Scientist: The target is a glucosamine/galactosamine-6-phosphate isomerase domain-containing protein from Thiopseudomonas alkaliphila: MSQVNWQIFTERDACSKALAQALAKQLQAPGLVFLPGGSTPKLMLTQLAQQPTVDWSQVVVSATDERWVAADAESSNFALLSQALPAAQHLDPRQQQSTPEQAVVCWQRAISQQLPSRATVLGMGEDGHFASLFPGMPNLDLVLNSQLPVAGVVATAPSEPKVRLSLNLTAYYQTNWLAVLIFGESKKAILEQALAGNQQLPISHFIQQSPLPITIYWAP

The starting binder is a nanobody, numbered sequentially along its chain: EVQLVESGGGLVQPGGSLRLSCAASGRDFSVQIMAWFRQAPGQEREFVAGISVEGGGTLYADSVRGRFTNSRDNSKNTLYLQMNSLRAEDTAVYYCAALAYFIISGDKISSGGDYWGQGTLVTVSS

This is the structural model for those sequences.
Amino acid sequence: MSQVNWQIFTERDACSKALAQALAKQLQAPGLVFLPGGSTPKLMLTQLAQQPTVDWSQVVVSATDERWVAADAESSNFALLSQALPAAQHLDPRQQQSTPEQAVVCWQRAISQQLPSRATVLGMGEDGHFASLFPGMPNLDLVLNSQLPVAGVVATAPSEPKVRLSLNLTAYYQTNWLAVLIFGESKKAILEQALAGNQQLPISHFIQQSPLPITIYWAP
Amino acid sequence: EVQLVESGGGLVQPGGSLRLSCAASGRDFSVQIMAWFRQAPGQEREFVAGISVEGGGTLYADSVRGRFTNSRDNSKNTLYLQMNSLRAEDTAVYYCAALAYFIISGDKISSGGDYWGQGTLVTVSS
Repeated sequence: MSQVNWQIFTERDACSKALAQALAKQLQAPGLVFLPGGSTPKLMLTQLAQQPTVDWSQVVVSATDERWVAADAESSNFALLSQALPAAQHLDPRQQQSTPEQAVVCWQRAISQQLPSRATVLGMGEDGHFASLFPGMPNLDLVLNSQLPVAGVVATAPSEPKVRLSLNLTAYYQTNWLAVLIFGESKKAILEQALAGNQQLPISHFIQQSPLPITIYWAP
Repeated sequence: EVQLVESGGGLVQPGGSLRLSCAASGRDFSVQIMAWFRQAPGQEREFVAGISVEGGGTLYADSVRGRFTNSRDNSKNTLYLQMNSLRAEDTAVYYCAALAYFIISGDKISSGGDYWGQGTLVTVSS
């Protein structure tokens, strides 16, 4: 069974455009979308913002995960997504709370009212993490267990900013459509290790338990 | 305003079964997460079982996994806990909670809720 479908491109521009077009089809109805931060999705977000078929006033964007930093900080995923998709509604994972734990309580409640999402798009790190679910983190087996209810997660990243807000695997799976966007040969090699069954990689658990097909968008 | 009323508690011998009910009222039962908690004398309230909104997952405390089954009937605004193979250590007041939440922060797992019932006593004794 092909739970995973590769969309392989020779150029990052073509890859980003293809994902933006596929995602626009998913956003033809009101709802929530999970989108990653970082540098990888920037071109895709630019092309997504220009899709004429999306009524952005009816779309709520949440980052898949967030750094515990000021909302306007350079490292904020909310800031990146708000700037890229200014016509959408944006849900800030920090929820204006004073602690990360209070934030993820409020955030998980807010997104739960809007599940299933229209789509979940994930990135992947060089260590096989997705969202902020890192190899070796405490209780990783629990947060990756898709049989659990939606939960908020406060994680410590291996690099600054250390404090991260995430959701558990269950939250990302309550969606109509799943995609992964990665670039480069090293990330392709990591994902191939995950497909071959390397259980040390968090992304392996995302693939293995998926209730839906996963489309992987890749370019060198 | 949400009101939660638990029922079905009682005295049962070890190895026996009970089915608890939690009737919700006051507004739409579409609260996001419902859960069962219990509190034995002299102990802190502990998580027993949780259930997400429609299509979500269920969670069981390790001490009850395989013996207890959590379910919900949204048409009746009712949450159920089927308790099988009961043990003396299951003796507690059982509470239903609405707007339950679960947080995993490093080694800590926290849970709670905004609305609570008054509880139903389960006694497992020979």

Where do they meet?

Colleague: On target helices around V105 and L142, the loop carrying Q147 to A151, and the strand from G152 to V154. The binder's CDR3 pairs backbones with that strand, while CDR2 lies against the loop. All structures and outcomes here are computed rather than measured, with each effect coming from a comparison of predicted interfaces.

Scientist: Will the target be bound less tightly after L99->I and S105->Q in CDR3?

Colleague: Yes, less tightly, by prediction. Position 99 trades a backbone hydrogen bond to target R109 for packing, while Q105 keeps serine's contacts with target E101 and V154. The lost bond may matter, but neither mutation is isolated.

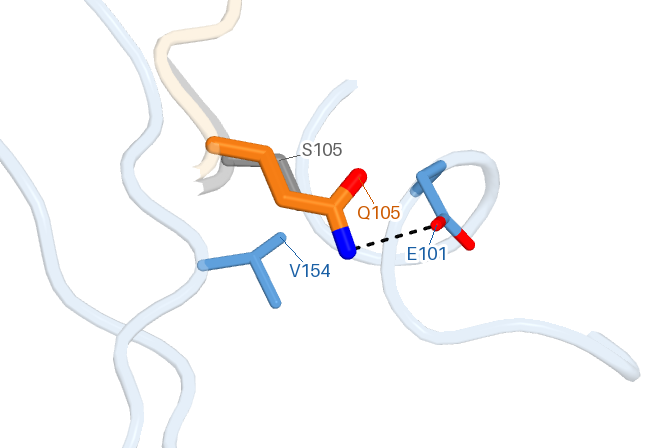
S105->Q beside target E101 and V154, with the old side chain gray, the new one orange and target residues blue. Throughout, dashed lines are the polar contacts of just the one model drawn; the text counts only contacts that most of the models share.

Scientist: Which way do Y101->T and G106->F in CDR3 shift affinity?

Colleague: Neither way; predicted affinity is about unchanged. T101 hydrogen-bonds to target R109 where tyrosine packed, and F106 adds packing on target V154, A155, T156 and V163. The pose shifts and CDR2 loses some contacts, perhaps offsetting the gains.

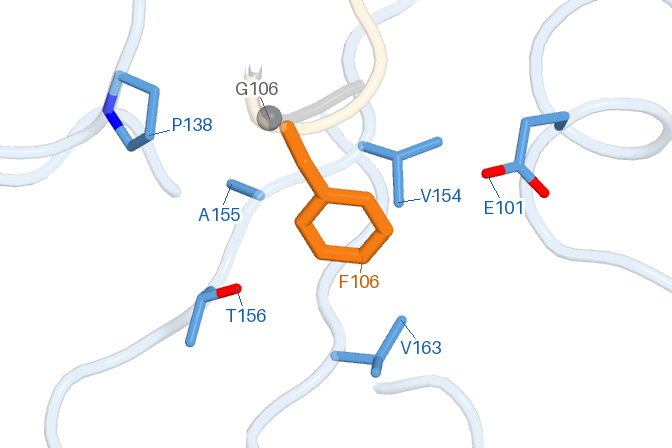
G106->F with target E101, P138, V154, A155, T156 and V163.

Scientist: If the binder carried A100->E in CDR3, would binding get stronger?

Colleague: Yes, it is predicted to, and this becomes the working design. Alanine grazed target Q108, and glutamate only brushes target R109, though their charges are complementary. The gain may come from a shifted pose: CDR1's Q32 and I33 replace CDR2's S52 and L59 on target P149, and binder T58 bonds to target N145 instead of Q147.

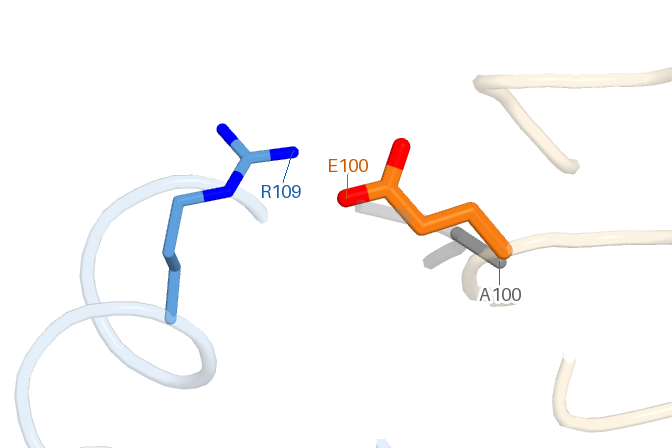
A100->E near target R109.

Scientist: Give me a call on G55->S in CDR2 with G106->A: keep, cut, or indifferent?

Colleague: Indifferent; modelled binding is flat, so neither stays. S55 gains a hydrogen bond to the backbone of target Q147. A106 packs on target P138 but loses glycine's backbone bonds to target N139 and V154, so the changes may cancel.

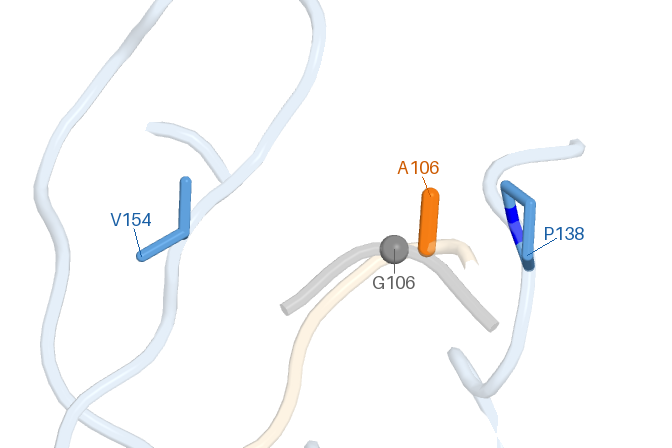
G106->A with target P138 and V154.

Scientist: Would an I103->T variant, in CDR3, beat the working design?

Colleague: Probably not; it is predicted to fall far short. The smaller, polar threonine still packs on target V104, V105 and G152 but loses target E101. The salt bridge from framework R65 to target D141 also goes, as do the binder's Q32 and T58 contacts, suggesting a wider disturbance.

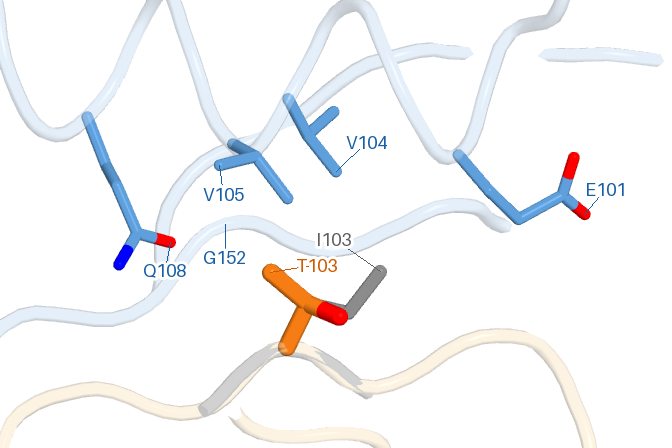
I103->T with target E101, V104, V105, Q108 and G152.

Scientist: Will binding be looser after E54->R in CDR2 and S105->T?

Colleague: No, about equally tight in the prediction, and the working design stands. Position 54 goes from grazing target Q147 to no steady contact. T105 loses the hydrogen bond to target E101 but still packs there and on V154, so that bond seems dispensable here.

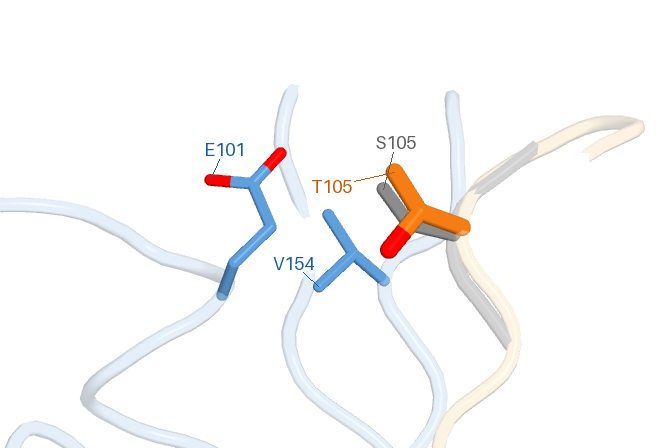
S105->T with target E101 and V154.

Scientist: Predict the direction for L59->I in CDR2 with F102->I in CDR3.

Colleague: Downward; affinity likely drops sharply. I59 still packs on target L142 and L148. I102 gains a backbone bond to target G152 but loses the ring's packing on target P149 and A151, which makes it the likelier cause.

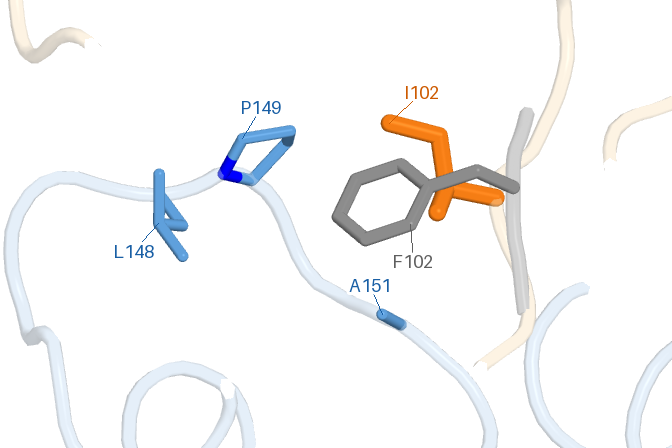
F102->I with target L148, P149 and A151.

Scientist: Would L59->H with S105->R strengthen binding?

Colleague: No, it is expected to weaken greatly, and no reliable pose emerges. Histidine may suit the greasy target L142 and L148 poorly, or arginine may crowd serine's place by target E101, but both are guesses.

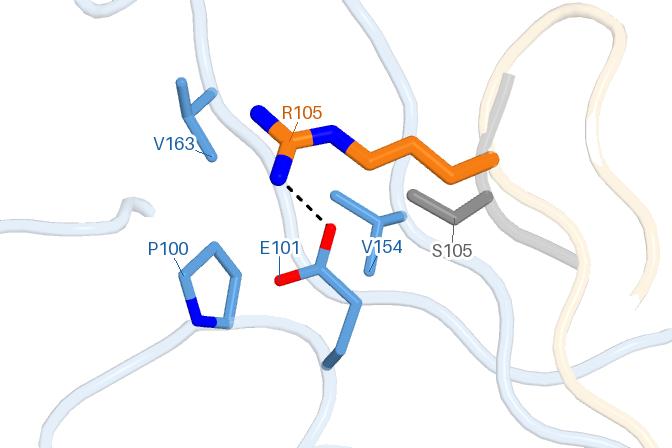
S105->R with target P100, E101, V154 and V163.

Scientist: Keep or cut F102->I on its own?

Colleague: Cut; predicted binding is much worse. Isoleucine keeps target A151 and bonds to the backbone of G152, but loses P149, as does binder Q32. Aromatic rings stack well on proline, and a branched side chain apparently cannot substitute.

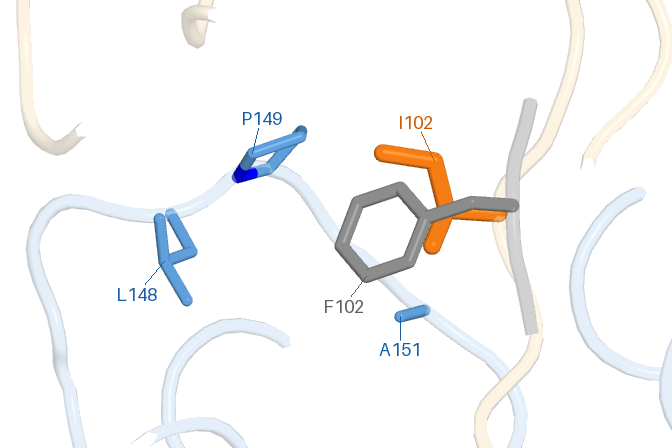
F102->I with target L148, P149 and A151.

Scientist: Would S52->F with G55->D, both in CDR2, outdo the working design?

Colleague: Probably not; the prediction puts it far behind. F52 packs on target P149, which serine only skimmed, but D55 loses glycine's light touch on target Q147 and binder T58 loses its bond to target N145. Either the bulk or the charge could be unsettling CDR2.

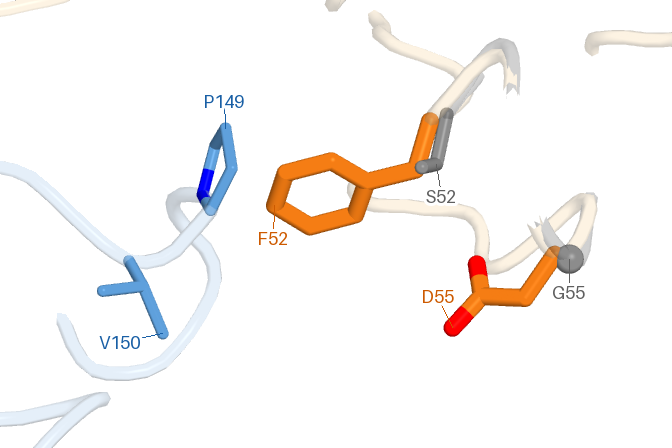
S52->F and G55->D near target P149 and V150, with the old binder laid onto the new pose.

Scientist: Is the target held less tightly after L59->S and F102->I?

Colleague: Yes, far less tightly, as modelled. Serine gives up leucine's packing on target L142 and L148, and I102 again misses target P149. Since F102->I is so costly alone, serine's share is unclear.

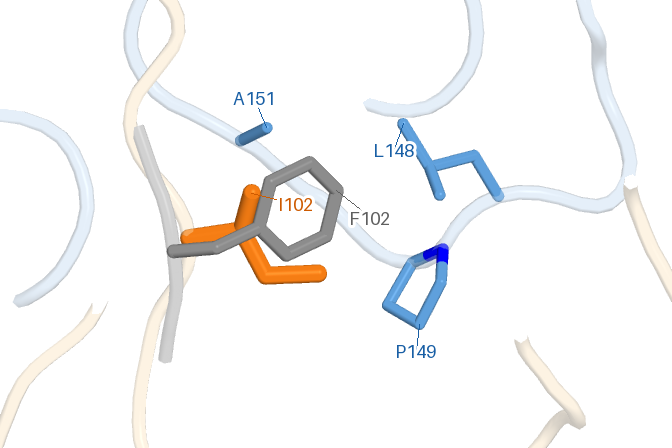
F102->I with target L148, P149 and A151.

Scientist: Where does affinity go with S52->R and F102->N?

Colleague: Steeply downward, by prediction, with no dependable pose to read contacts from. Replacing the ring on target P149 and A151 with a small polar group plausibly hurts, though arginine beside the same loop could too.

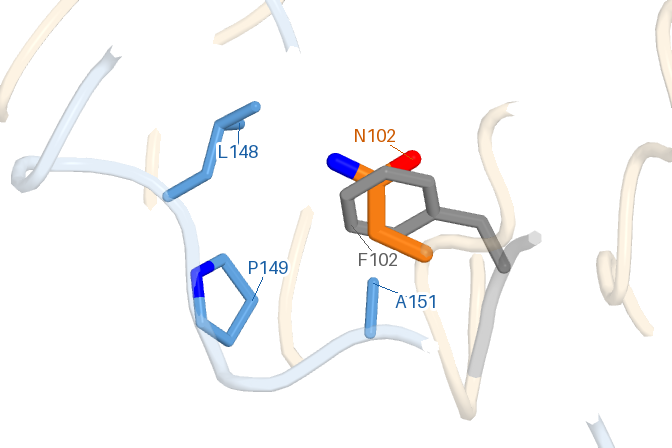
F102->N with target L148, P149 and A151.

Scientist: Would F102->L with I104->L in CDR3 bind more strongly?

Colleague: No, computed binding is much weaker. L104 keeps isoleucine's packing on target N139, L142 and V143 and its backbone bonds to the strand. L102 holds target A151 but loses P149, again pointing to the missing ring.

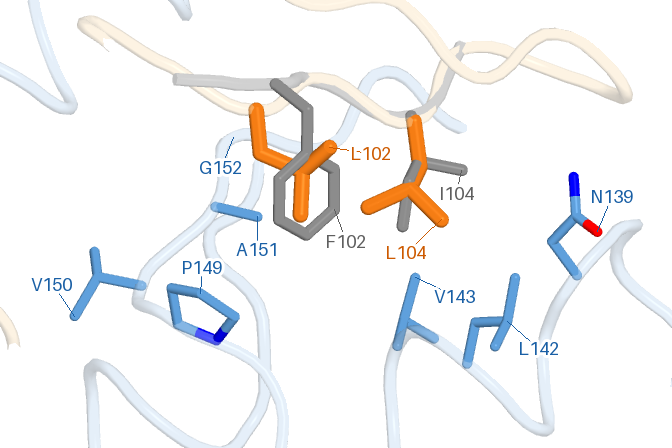
I104->L and F102->L with target N139, L142, V143, P149, V150, A151 and G152.

Scientist: What's your call on I109->E in CDR3?

Colleague: Cut; expected binding falls a long way. Glutamate still lies on target L142, but binder L59 loses that residue, and the binder's Q32 and T58 contacts go too. A charge probably sits badly on this hydrophobic patch.

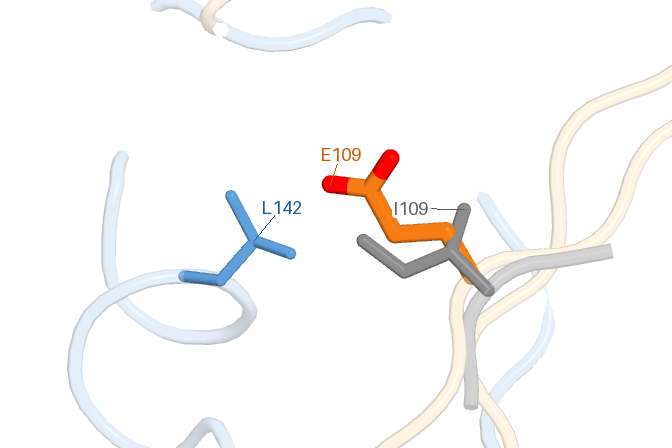
I109->E against target L142.

Scientist: Would I103->T with D107->H in CDR3 beat the working design?

Colleague: Most likely, yes; it is predicted to bind better and becomes the working design. T103 again loses target E101, while H107 keeps aspartate's backbone bond to target N139 and adds packing on P138. Because I103->T alone did so badly, histidine makes the difference, perhaps by laying its ring on proline or by removing a negative charge.

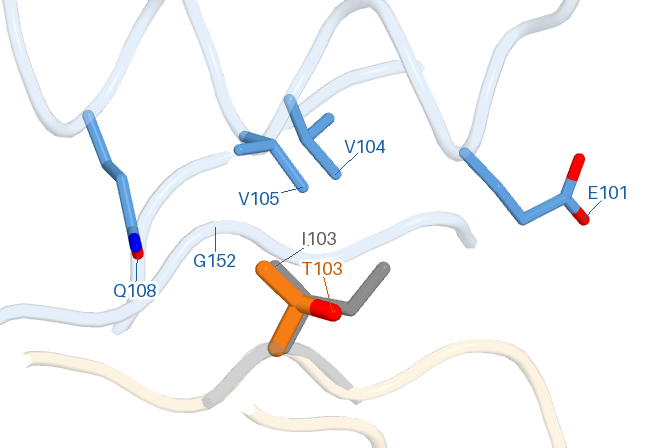
I103->T with target E101, V104, V105, Q108 and G152.

Scientist: Will G57->L in CDR2 with S105->G loosen binding?

Colleague: Yes, greatly, in the prediction. L57 packs on target Q147 and L148, which glycine only grazed. But G105 loses target E101 and most of its contact with V154, and binder G106 loses its backbone bond to target V154. Extra flexibility may loosen the strand pairing, though leucine could also contribute.

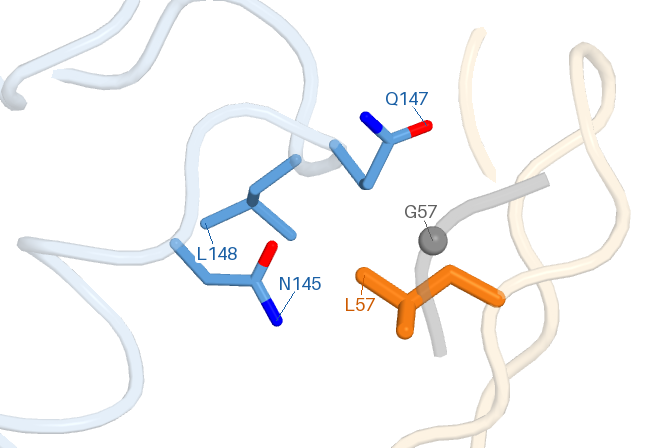
G57->L with target N145, Q147 and L148.

Scientist: And the direction for Y101->W with T103->A?

Colleague: Upward; affinity likely rises, and both mutations stay. W101 keeps tyrosine's packing on target V105 but loses Q108, and A103 only skims the target residues threonine packed on. Meanwhile binder F102 gains a backbone bond to target Q108, and binder I104 regains target L142. The loop may seat better, though neither mutation can take sole credit.

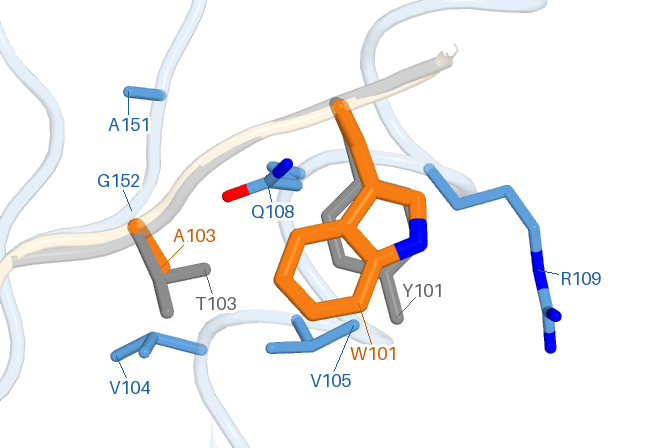
T103->A and Y101->W with target V104, V105, Q108, R109, A151 and G152.

Scientist: Which design is best overall?

Colleague: That one, with A100->E, Y101->W, I103->A and D107->H relative to the start. It is predicted to bind far better, with a confidently modelled interface: EVQLVESGGGLVQPGGSLRLSCAASGRDFSVQIMAWFRQAPGQEREFVAGISVEGGGTLYADSVRGRFTNSRDNSKNTLYLQMNSLRAEDTAVYYCAALEWFAISGHKISSGGDYWGQGTLVTVSS

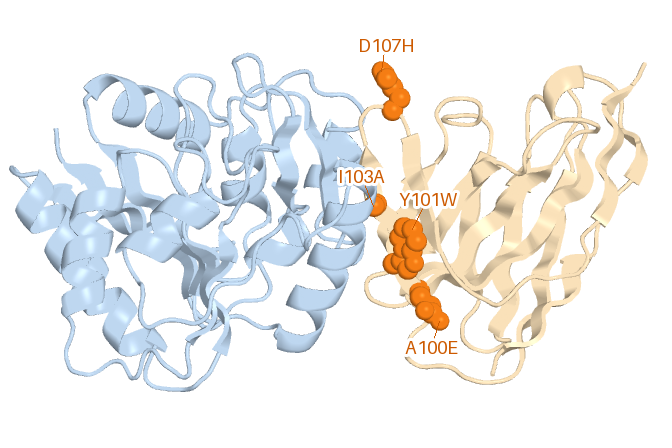
The final complex, target pale blue and binder pale orange, with side chains that differ from the start as orange spheres.

Scientist: So what does this target want from a binder?

Colleague: The predictions favor a CDR3 that pairs with target G152 and V154 through the backbones of binder I104 and G106. They favor phenylalanine at binder 102, on target P149 and A151, and hydrophobic side chains at binder 59, 104 and 109, around target L142. Binder 105 suits serine or threonine against target E101 and V154, and binder 107 suits histidine on target P138. Glutamate at binder 100 helps, seemingly through the pose, and tryptophan at 101 works with alanine at 103, beside target V105.

They argue against losing the ring at binder 102, putting glutamate at 109, or using threonine at 103 while 107 is still aspartate. Bulky residues at binder 52 or 57, and glycine or arginine at 105, also look risky, though each appears only alongside another mutation.